The target was a bacterial M24 family metallopeptidase, with the sequence: MSITTQDELAGMQRAGRVVADALAAMREAVVPGATPADIEAVGADILRRHGARAAPVVVYDAPCAAFISVNDAVVHGLPTRTRLRAGDLVKIDVTPQLDGFIADGAITVPVEPSTSRGRRLAQSAERALAS

The starting nanobody, numbered sequentially along its chain, was: QVQLQESGGGLVQPGGSLRLSCAASGDVSSILIVGWYRQSPGKQRELVATINTAAIRTHVYSVKGRFTISRENAKNAWYLQMNSLKPEDTGVYYCHAGLRYDRESWGQGTQVTVSS

Co-folded model of the target and the binder:
């Protein structure tokens, strides 16, 4: 493998690492009571730490770090009272650009609890927030 | 022991589209990453796009929005969808597999020619 090819592969690996790190961190933020804006902020912080930029998609006042949908509805962190609930299905798609490369990846995360006890606790927390 | 076979190249006008295919056979479970490389006349082979086992995709910025790498697990196949083709995209396109233990495999290449 030539040195130019090694440099290109290394650059692509760095861009792919940004995606992997962002998705891992955002996955952990998918919890009952969180908002899509909370999840986007986690992704934006990861991109910033890598010196990466989001693909140029402008969503009210700031570039969007991620494309997020909840139960197939696209959401962008507008000030809403919608909070994630146990059983919601969250799709996250990130597209950072770094060092002349663009990377993308996506995950689909169900909002837990993963146990019957955890599900009851999540439902109780959601009812408290709604009141 | 991974064999790669490219197909889908050809002659196309500027602005046209092609879909390259890469079919893998042999010890396909050893594949960790697949990439498309291209080589223009008189130039070194350059990396265009990769996709790994987690389906994280990477493209060189110059093909952003025009090329998309993808995989079809059921067929042990990978694709490079090339849209809005330009004369500078002309070259031989090679499928490459990065394997376990730093091994690799190359396809034979498929010619893409973009000209009036």
């Amino acid at each position: 493998m030539s040195i130019t090819t090694q440099d290109e592969l290394a650059g692509m690996q760095r861009a792919g690492r940004v995606v992997a790190d962002a998705l891992a961190a955002m996955r952990e933020a998918v919890v009952p009571g969180a908002t899509p804006a909370d999840i986007e902020a986690v992704g934006a912080d990861i991109l910033r730490r890598h010196g990466a930029r989001a693909a140029p998609v402008v969503v009210y006042d700031a570039p969007c770090a991620a494309f997020i949908s909840v139960n197939d509805a696209v959401v962008h962190g507008l000030p809403t009272r919608t909070r994630l609930r146990a059983g919601d299905l969250v799709k996250i798609d990130v597209t950072p650009q770094l060092d002349g490369f663009i990377a993308d990846g996506a995950i689909t995360v169900p909002v837990e609890p993963s146990t019957s006890r955890g599900r009851r606790l999540a439902q109780s927390a959601e009812r408290a927030l709604a009141s | 022991q991974v064999q790669l076979q490219e197909s889908g190249g050809g002659l196309v006008q500027p602005g046209g589209s092609l879909r390259l295919s890469c079919a893998a056979s042999g010890d396909v479970s050893s594949i960790l990453i697949v990439g498309w490389y291209r080589q223009s006349p008189g130039k070194q082979r350059e990396l265009v796009a990769t996709i790994n086992t987690a389906a994280i995709r990477t493209h060189v910025y110059s093909v952003k929005g025009r090329f998309t790498i993808s995989r079809e697990n059921a067929k042990n196949a990978w694709y490079l969808q090339m849209n809005s083709l330009k004369p500078e995209d002309t070259g031989v396109y090679y499928c490459h597999a990065g394997l376990r233990y730093d091994r690799e495999s190359w396809g034979q290449g498929t010619q893409v020619t973009v000209s009036s």

All structures and binding effects described here were predicted by computer rather than measured in a laboratory.

The first candidate changed arginine 57 to isoleucine and threonine 58 to valine in the nanobody's CDR2, and the model judged it far less likely to bind than the starting design. Arg57 had formed a salt bridge and a backbone hydrogen bond with Asp104 on a target strand, while Thr58 rested against target Met12 and Ala103. No reliable complex emerged. Isoleucine cannot form that salt bridge, a plausible cause, although the replacements were not separated. The starting design remained the current lead.

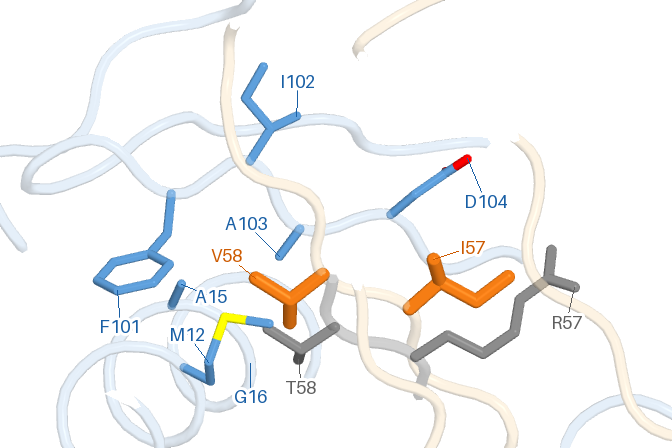
Arginine 57 to isoleucine and threonine 58 to valine near target Met12, Ala103 and Asp104, with old side chains gray, new ones orange and target residues blue. The close-ups each come from a single predicted structure, whose polar contacts are dashed; the text goes by what most predictions agree on, which may be fewer bonds.

Replacing isoleucine 56 with arginine in CDR2 and glutamate 104 with tryptophan in CDR3 made predicted binding much less likely. Ile56 had lain against Val19 and Ala20 on a target helix, whereas the nanobody's Glu104 only grazed target Met1. The candidate could not be placed with confidence. A charged group may have suited the nonpolar helix surface poorly, but the bulky tryptophan could also have contributed.

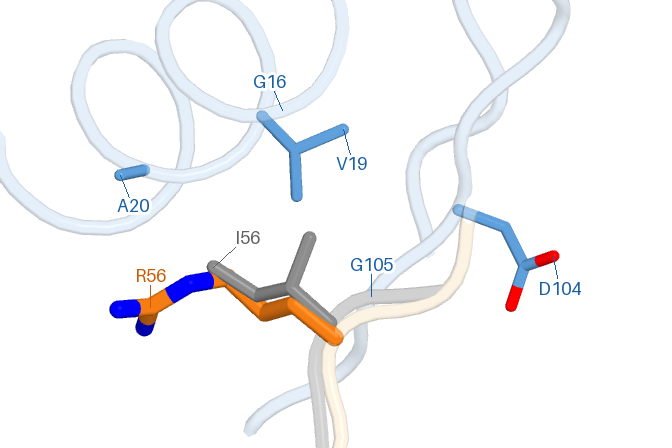
Isoleucine 56 to arginine, laid onto the earlier design's pose, near target Gly16, Val19 and Ala20.

With threonine 58 to methionine alone, the nanobody was far less likely to bind, by the model. Thr58 had sat between target Met12 on the helix and Ala103 on the strand, and its replacement left no dependable binding arrangement. The space between these elements was probably too small for a long side chain, even a hydrophobic one.

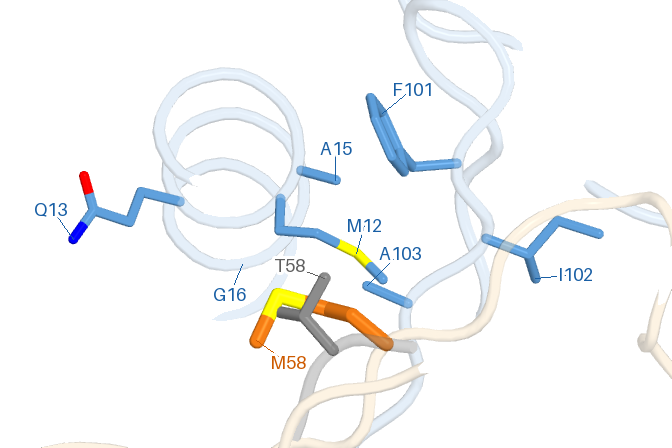
Threonine 58 to methionine near target Met12, Phe101 and Ala103.

Another single replacement, arginine 57 to methionine, sharply lowered the modelled likelihood of binding. Methionine retained much of arginine's length and flexibility but lacked the positive charge that had paired with target Asp104. The failure to obtain a credible complex suggested that nonpolar contact could not substitute for the salt bridge.

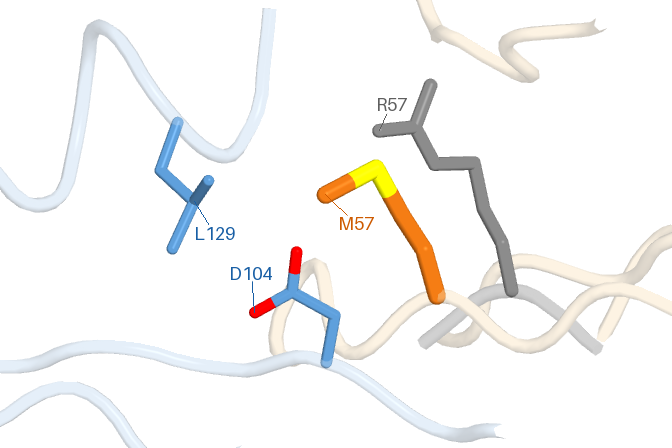
Arginine 57 to methionine near target Asp104 and Leu129.

The next candidate combined arginine 57 to glycine with threonine 58 to isoleucine and was also predicted to be far less likely to bind. Its position on the target was uncertain. Glycine removed the side chain that had engaged target Asp104 and may have loosened the backbone, while isoleucine added bulk beside target Met12 and Ala103. Either could have been responsible.

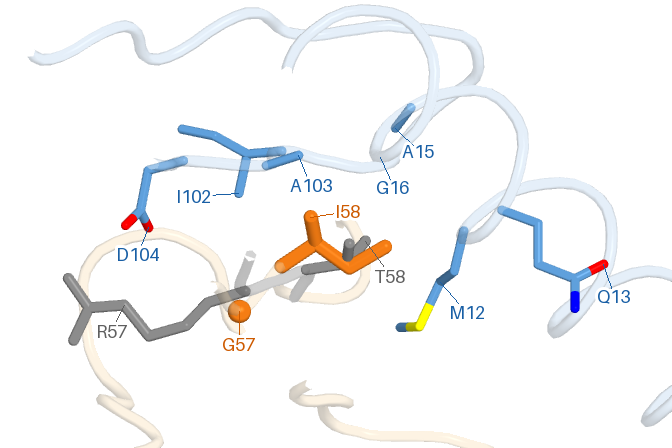
Arginine 57 to glycine and threonine 58 to isoleucine, laid onto the earlier design's pose, near target Met12, Ala103 and Asp104.

Changing valine 28 to threonine in CDR1 left the nanobody about as likely to bind, by the model. Neither residue made lasting contact with the target, consistent with the tolerance for a polar group of similar size. Framework Tyr61 gained a contact with target Ile102 without evident benefit, and the replacement was not kept.

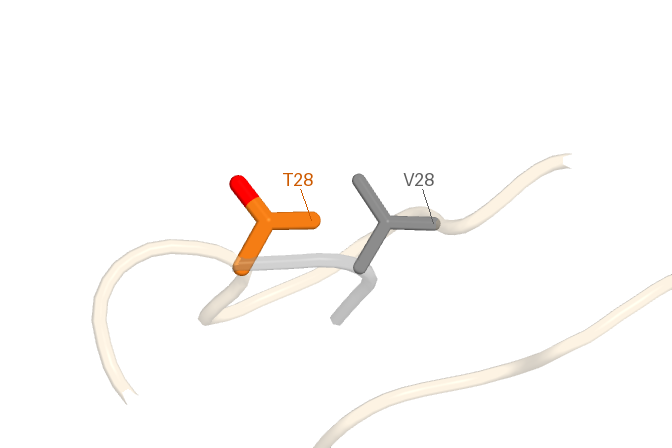
Valine 28 to threonine, with no target residue close enough to be drawn.

The model rated threonine 50 to tryptophan, together with arginine 57 to lysine, as much less likely to bind. Thr50, in CDR2, had touched target Met12, and a large ring there may have crowded the helix. Lysine preserved the positive charge facing target Asp104, but with less reach and fewer hydrogen-bond donors than arginine. No trustworthy complex was obtained, and the pairing left open whether lysine alone would have been tolerated.

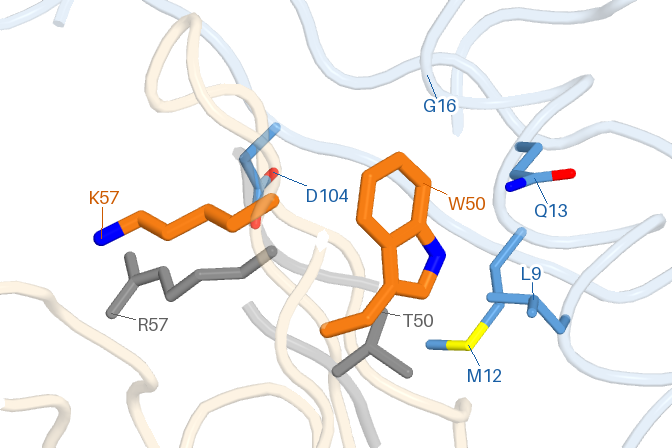
Threonine 50 to tryptophan and arginine 57 to lysine near target Leu9, Met12 and Asp104.

Binding was again predicted to be far less likely after arginine 57 to asparagine and glutamate 104 to isoleucine, and the model found no convincing placement. The nanobody's Glu104 had been marginal to the interface, so suspicion fell mainly on the short, neutral asparagine, which could not reproduce the salt bridge to target Asp104.

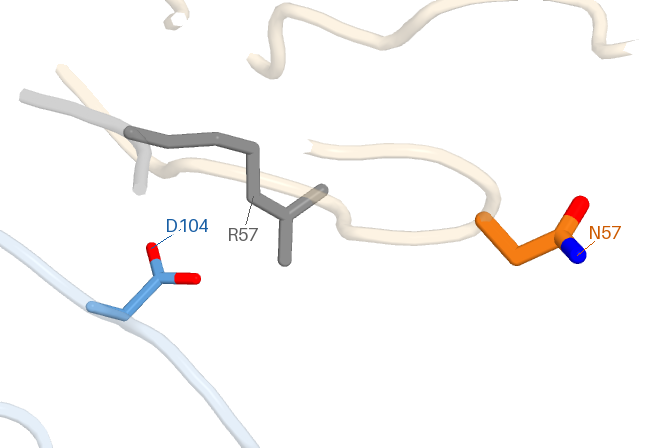
Arginine 57 to asparagine, laid onto the earlier design's pose, near target Asp104.

Asparagine 52 to aspartate and threonine 58 to serine, both in CDR2, produced no clear change in the predicted likelihood of binding. Position 52 had no persistent target contact in either form. Ser58 lost the contact with target Ala103 but still touched Met12 and formed a hydrogen bond to its backbone, suggesting that a smaller residue could be accommodated. Elsewhere, nanobody Ala55 reached target Leu129, and framework Arg71 and Asn73 reached target Ser131. The candidate was not adopted.

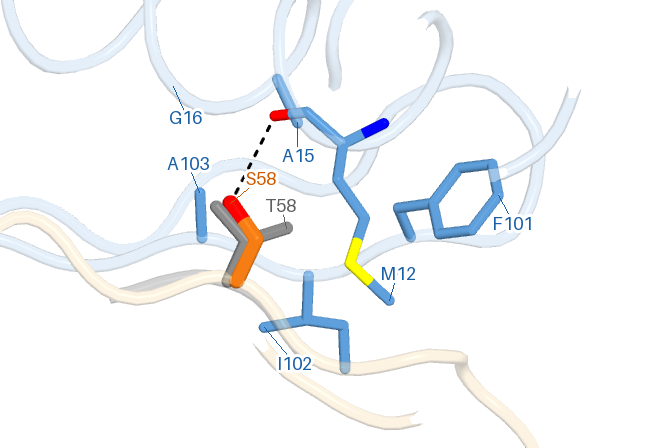
Threonine 58 to serine near target Met12 and Ala103.

A candidate carrying threonine 58 to methionine and histidine 59 to leucine was far less likely to bind, by the model, and gave no reliable complex. His59, in CDR2, had formed a backbone hydrogen bond with Ile102 on the target strand. Because Met58 had already been highly unfavorable by itself, the result said little about leucine.

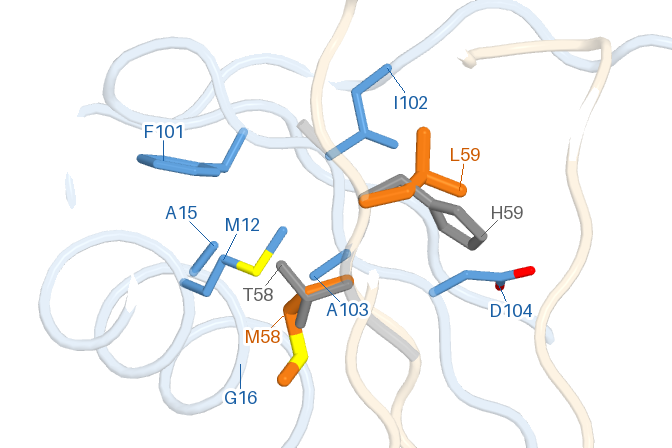
Threonine 58 to methionine and histidine 59 to leucine near target Met12, Ile102 and Ala103.

With threonine 58 to valine and glutamate 104 to serine, the model found the nanobody more likely to bind. Val58 kept the contacts with target Met12 and Ala103 and added Phe101, while Ser104 gave up the faint contact with target Met1. Valine has nearly threonine's shape, with a methyl in place of the hydroxyl, which plausibly suited this tight, nonpolar site, though serine may have shared the credit. The result also pointed to the loss of Arg57 as the problem in the first candidate. This design became the current lead.

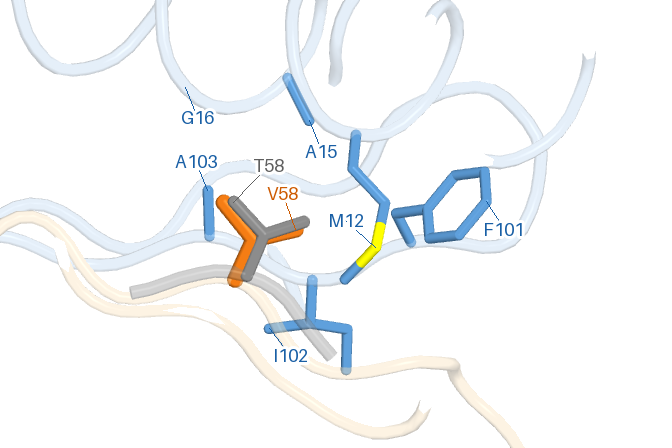
Threonine 58 to valine near target Met12, Phe101 and Ala103.

Introducing asparagine 52 to aspartate along with glycine 98 to glutamate in CDR3 made predicted binding more likely than for the current lead. Neither position contacted the target consistently before or after, and the only addition was between framework Asn73 and target Ser131. The contacts therefore offered little explanation. Both replacements were carried forward in the new lead.

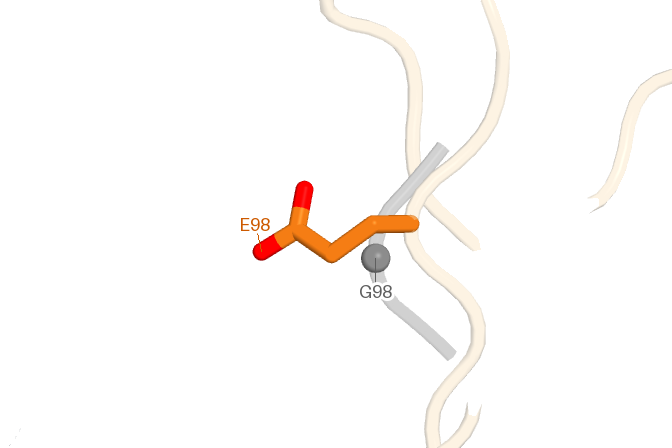
Glycine 98 to glutamate, with no target residue close enough to be drawn.

The modelled likelihood of binding stayed about the same after valine 28 to threonine and, in CDR3, arginine 100 to threonine. Both positions lacked sustained target contact with either side chain. Framework Arg45 gained a hydrogen bond involving backbone with target Thr5, but this brought no clear advantage, and the current lead was retained.

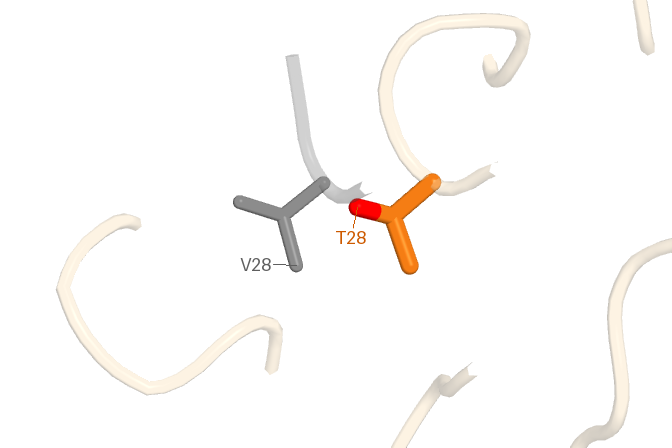
Valine 28 to threonine, with no target residue close enough to be drawn.

Threonine 50 to isoleucine, made alone, yielded a candidate more likely to bind, by the model. In the current lead Thr50 only brushed target Met12, whereas Ile50 sat against both Leu9 and Met12, and Ile33 in CDR1 gained a contact with target Gln13. A moderately larger hydrophobic side chain apparently filled the space along this helix face without the crowding suspected for tryptophan. This candidate became the current lead.

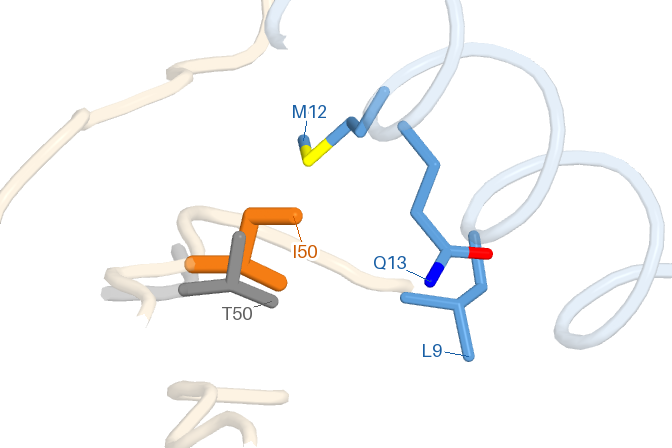
Threonine 50 to isoleucine near target Leu9, Met12 and Gln13.

Histidine 96 to phenylalanine and glutamate 98 to glycine, both in CDR3, left the nanobody less likely to bind in the prediction. His96 had scarcely met target Met1, and Phe96 made fuller contact with Met1 and Leu9. However, Glu98 had come to rest on target Leu9 in the current lead, and glycine lost that contact; nanobody Ile33 also parted from target Gln13. These losses may have outweighed the ring's gains, or the ring may itself have shifted the fit. Neither replacement was kept.

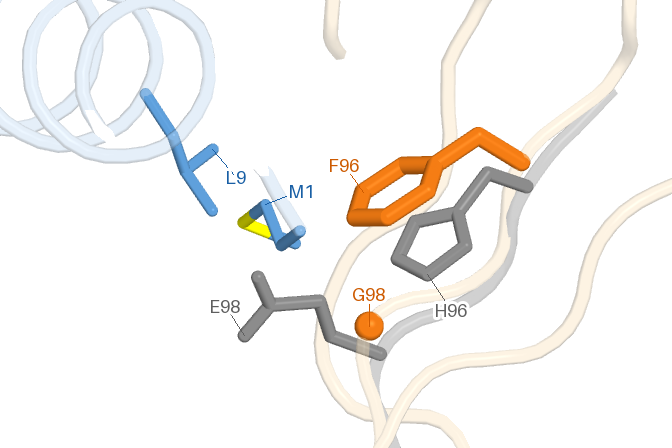
Histidine 96 to phenylalanine and glutamate 98 to glycine near target Met1 and Leu9.

By the model, isoleucine 56 to leucine with arginine 57 to tyrosine was far less likely to bind than the current lead. Ile56 had covered target Gly16, Val19 and Ala20, and Arg57 had held target Asp104. The new complex was not confidently predicted. Leucine preserved hydrophobicity with different branching, so the loss of the salt bridge seemed the likelier cause.

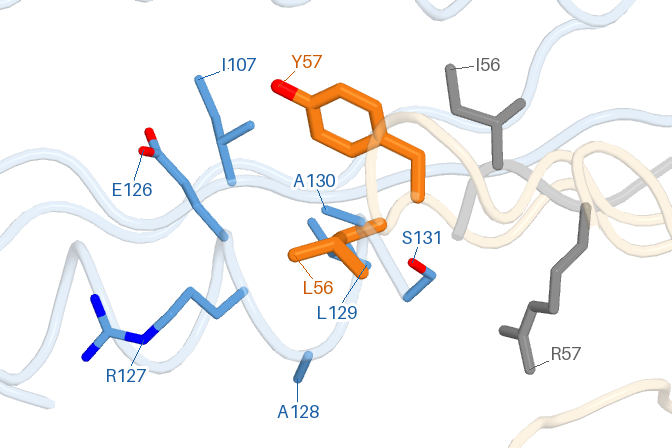
Isoleucine 56 to leucine and arginine 57 to tyrosine, laid onto the earlier design's pose, with target Ile107, Leu129 and Ser131 among the residues drawn.

Reverting isoleucine 50 to threonine while changing alanine 55 to glycine in CDR2 made modelled binding less likely. Thr50 kept target Met12 but lost Leu9, and the contact between nanobody Ile33 and target Gln13 disappeared, undoing the earlier gains. Ala55 had touched target Leu129, whereas Gly55 only skimmed target Asp104. Both replacements reduced nonpolar contact, which probably explained the decline, and the current lead stood.

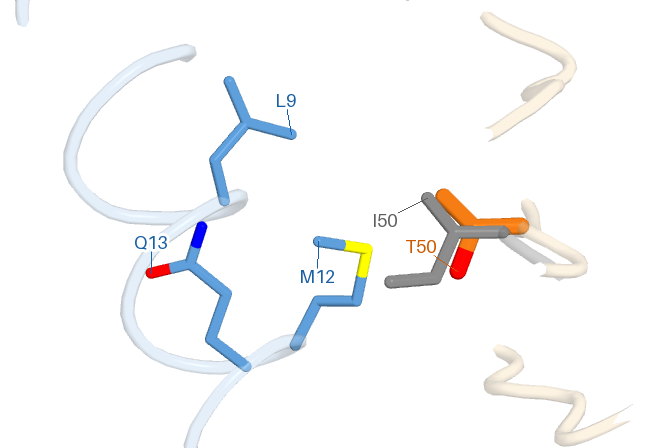
Isoleucine 50 to threonine near target Leu9, Met12 and Gln13.

Aspartate 52 to glutamate, paired with histidine 59 to leucine, was predicted to be much less likely to bind and produced no dependable complex. Asp52 had no regular target contact, and His59 had bonded to target Ile102 through its backbone, which leucine could in principle also do. The contacts thus did not explain the result, although a disturbed CDR2 conformation was possible.

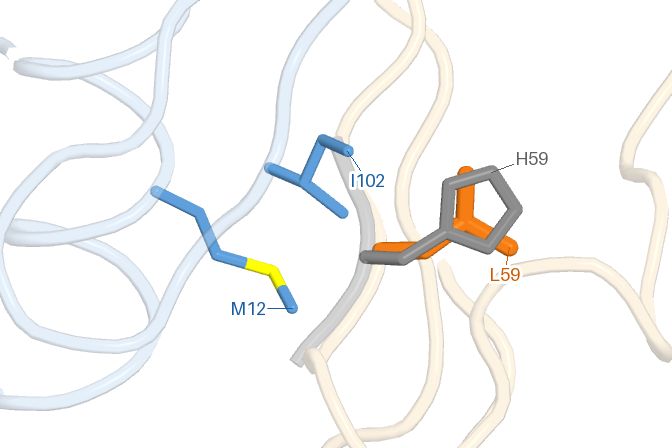
Histidine 59 to leucine near target Met12 and Ile102.

The best design overall carried threonine 50 to isoleucine, asparagine 52 to aspartate, threonine 58 to valine, glycine 98 to glutamate and glutamate 104 to serine. By the model, it was far more likely to bind than the starting nanobody, and its interface was predicted with confidence.

Its sequence was: QVQLQESGGGLVQPGGSLRLSCAASGDVSSILIVGWYRQSPGKQRELVAIIDTAAIRVHVYSVKGRFTISRENAKNAWYLQMNSLKPEDTGVYYCHAELRYDRSSWGQGTQVTVSS

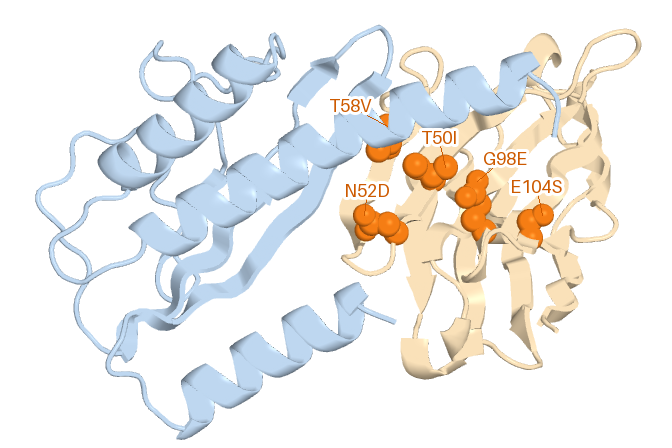
The whole final complex, with the target pale blue, the nanobody pale orange and side chains that differ from the start shown as orange spheres.

For this target, the predictions favored a binder that paired with a strand while covering the neighboring helix. Nanobody Arg57, His59 and Tyr61 formed backbone hydrogen bonds with target Asp104, Ile102 and Gly100, respectively, and arginine at 57 supplied the salt bridge. Along the helix, the preferred side chains were aliphatic and sized to the site: compact valine at 58 against target Met12, Phe101 and Ala103, and isoleucine at 50 against target Leu9 and Met12. Nanobody Ile56 covered target Gly16, Val19 and Ala20, and framework Leu47, which was never varied, lay against target Glu8, Leu9 and Met12. Asp52, Glu98 and Ser104 in the nanobody were favored only as members of pairs.

The predictions argued most clearly against giving up Arg57 or placing a long side chain such as methionine at 58. Tryptophan at 50, arginine at 56 and leucine at 59 also warranted caution, although each was tested only alongside another replacement.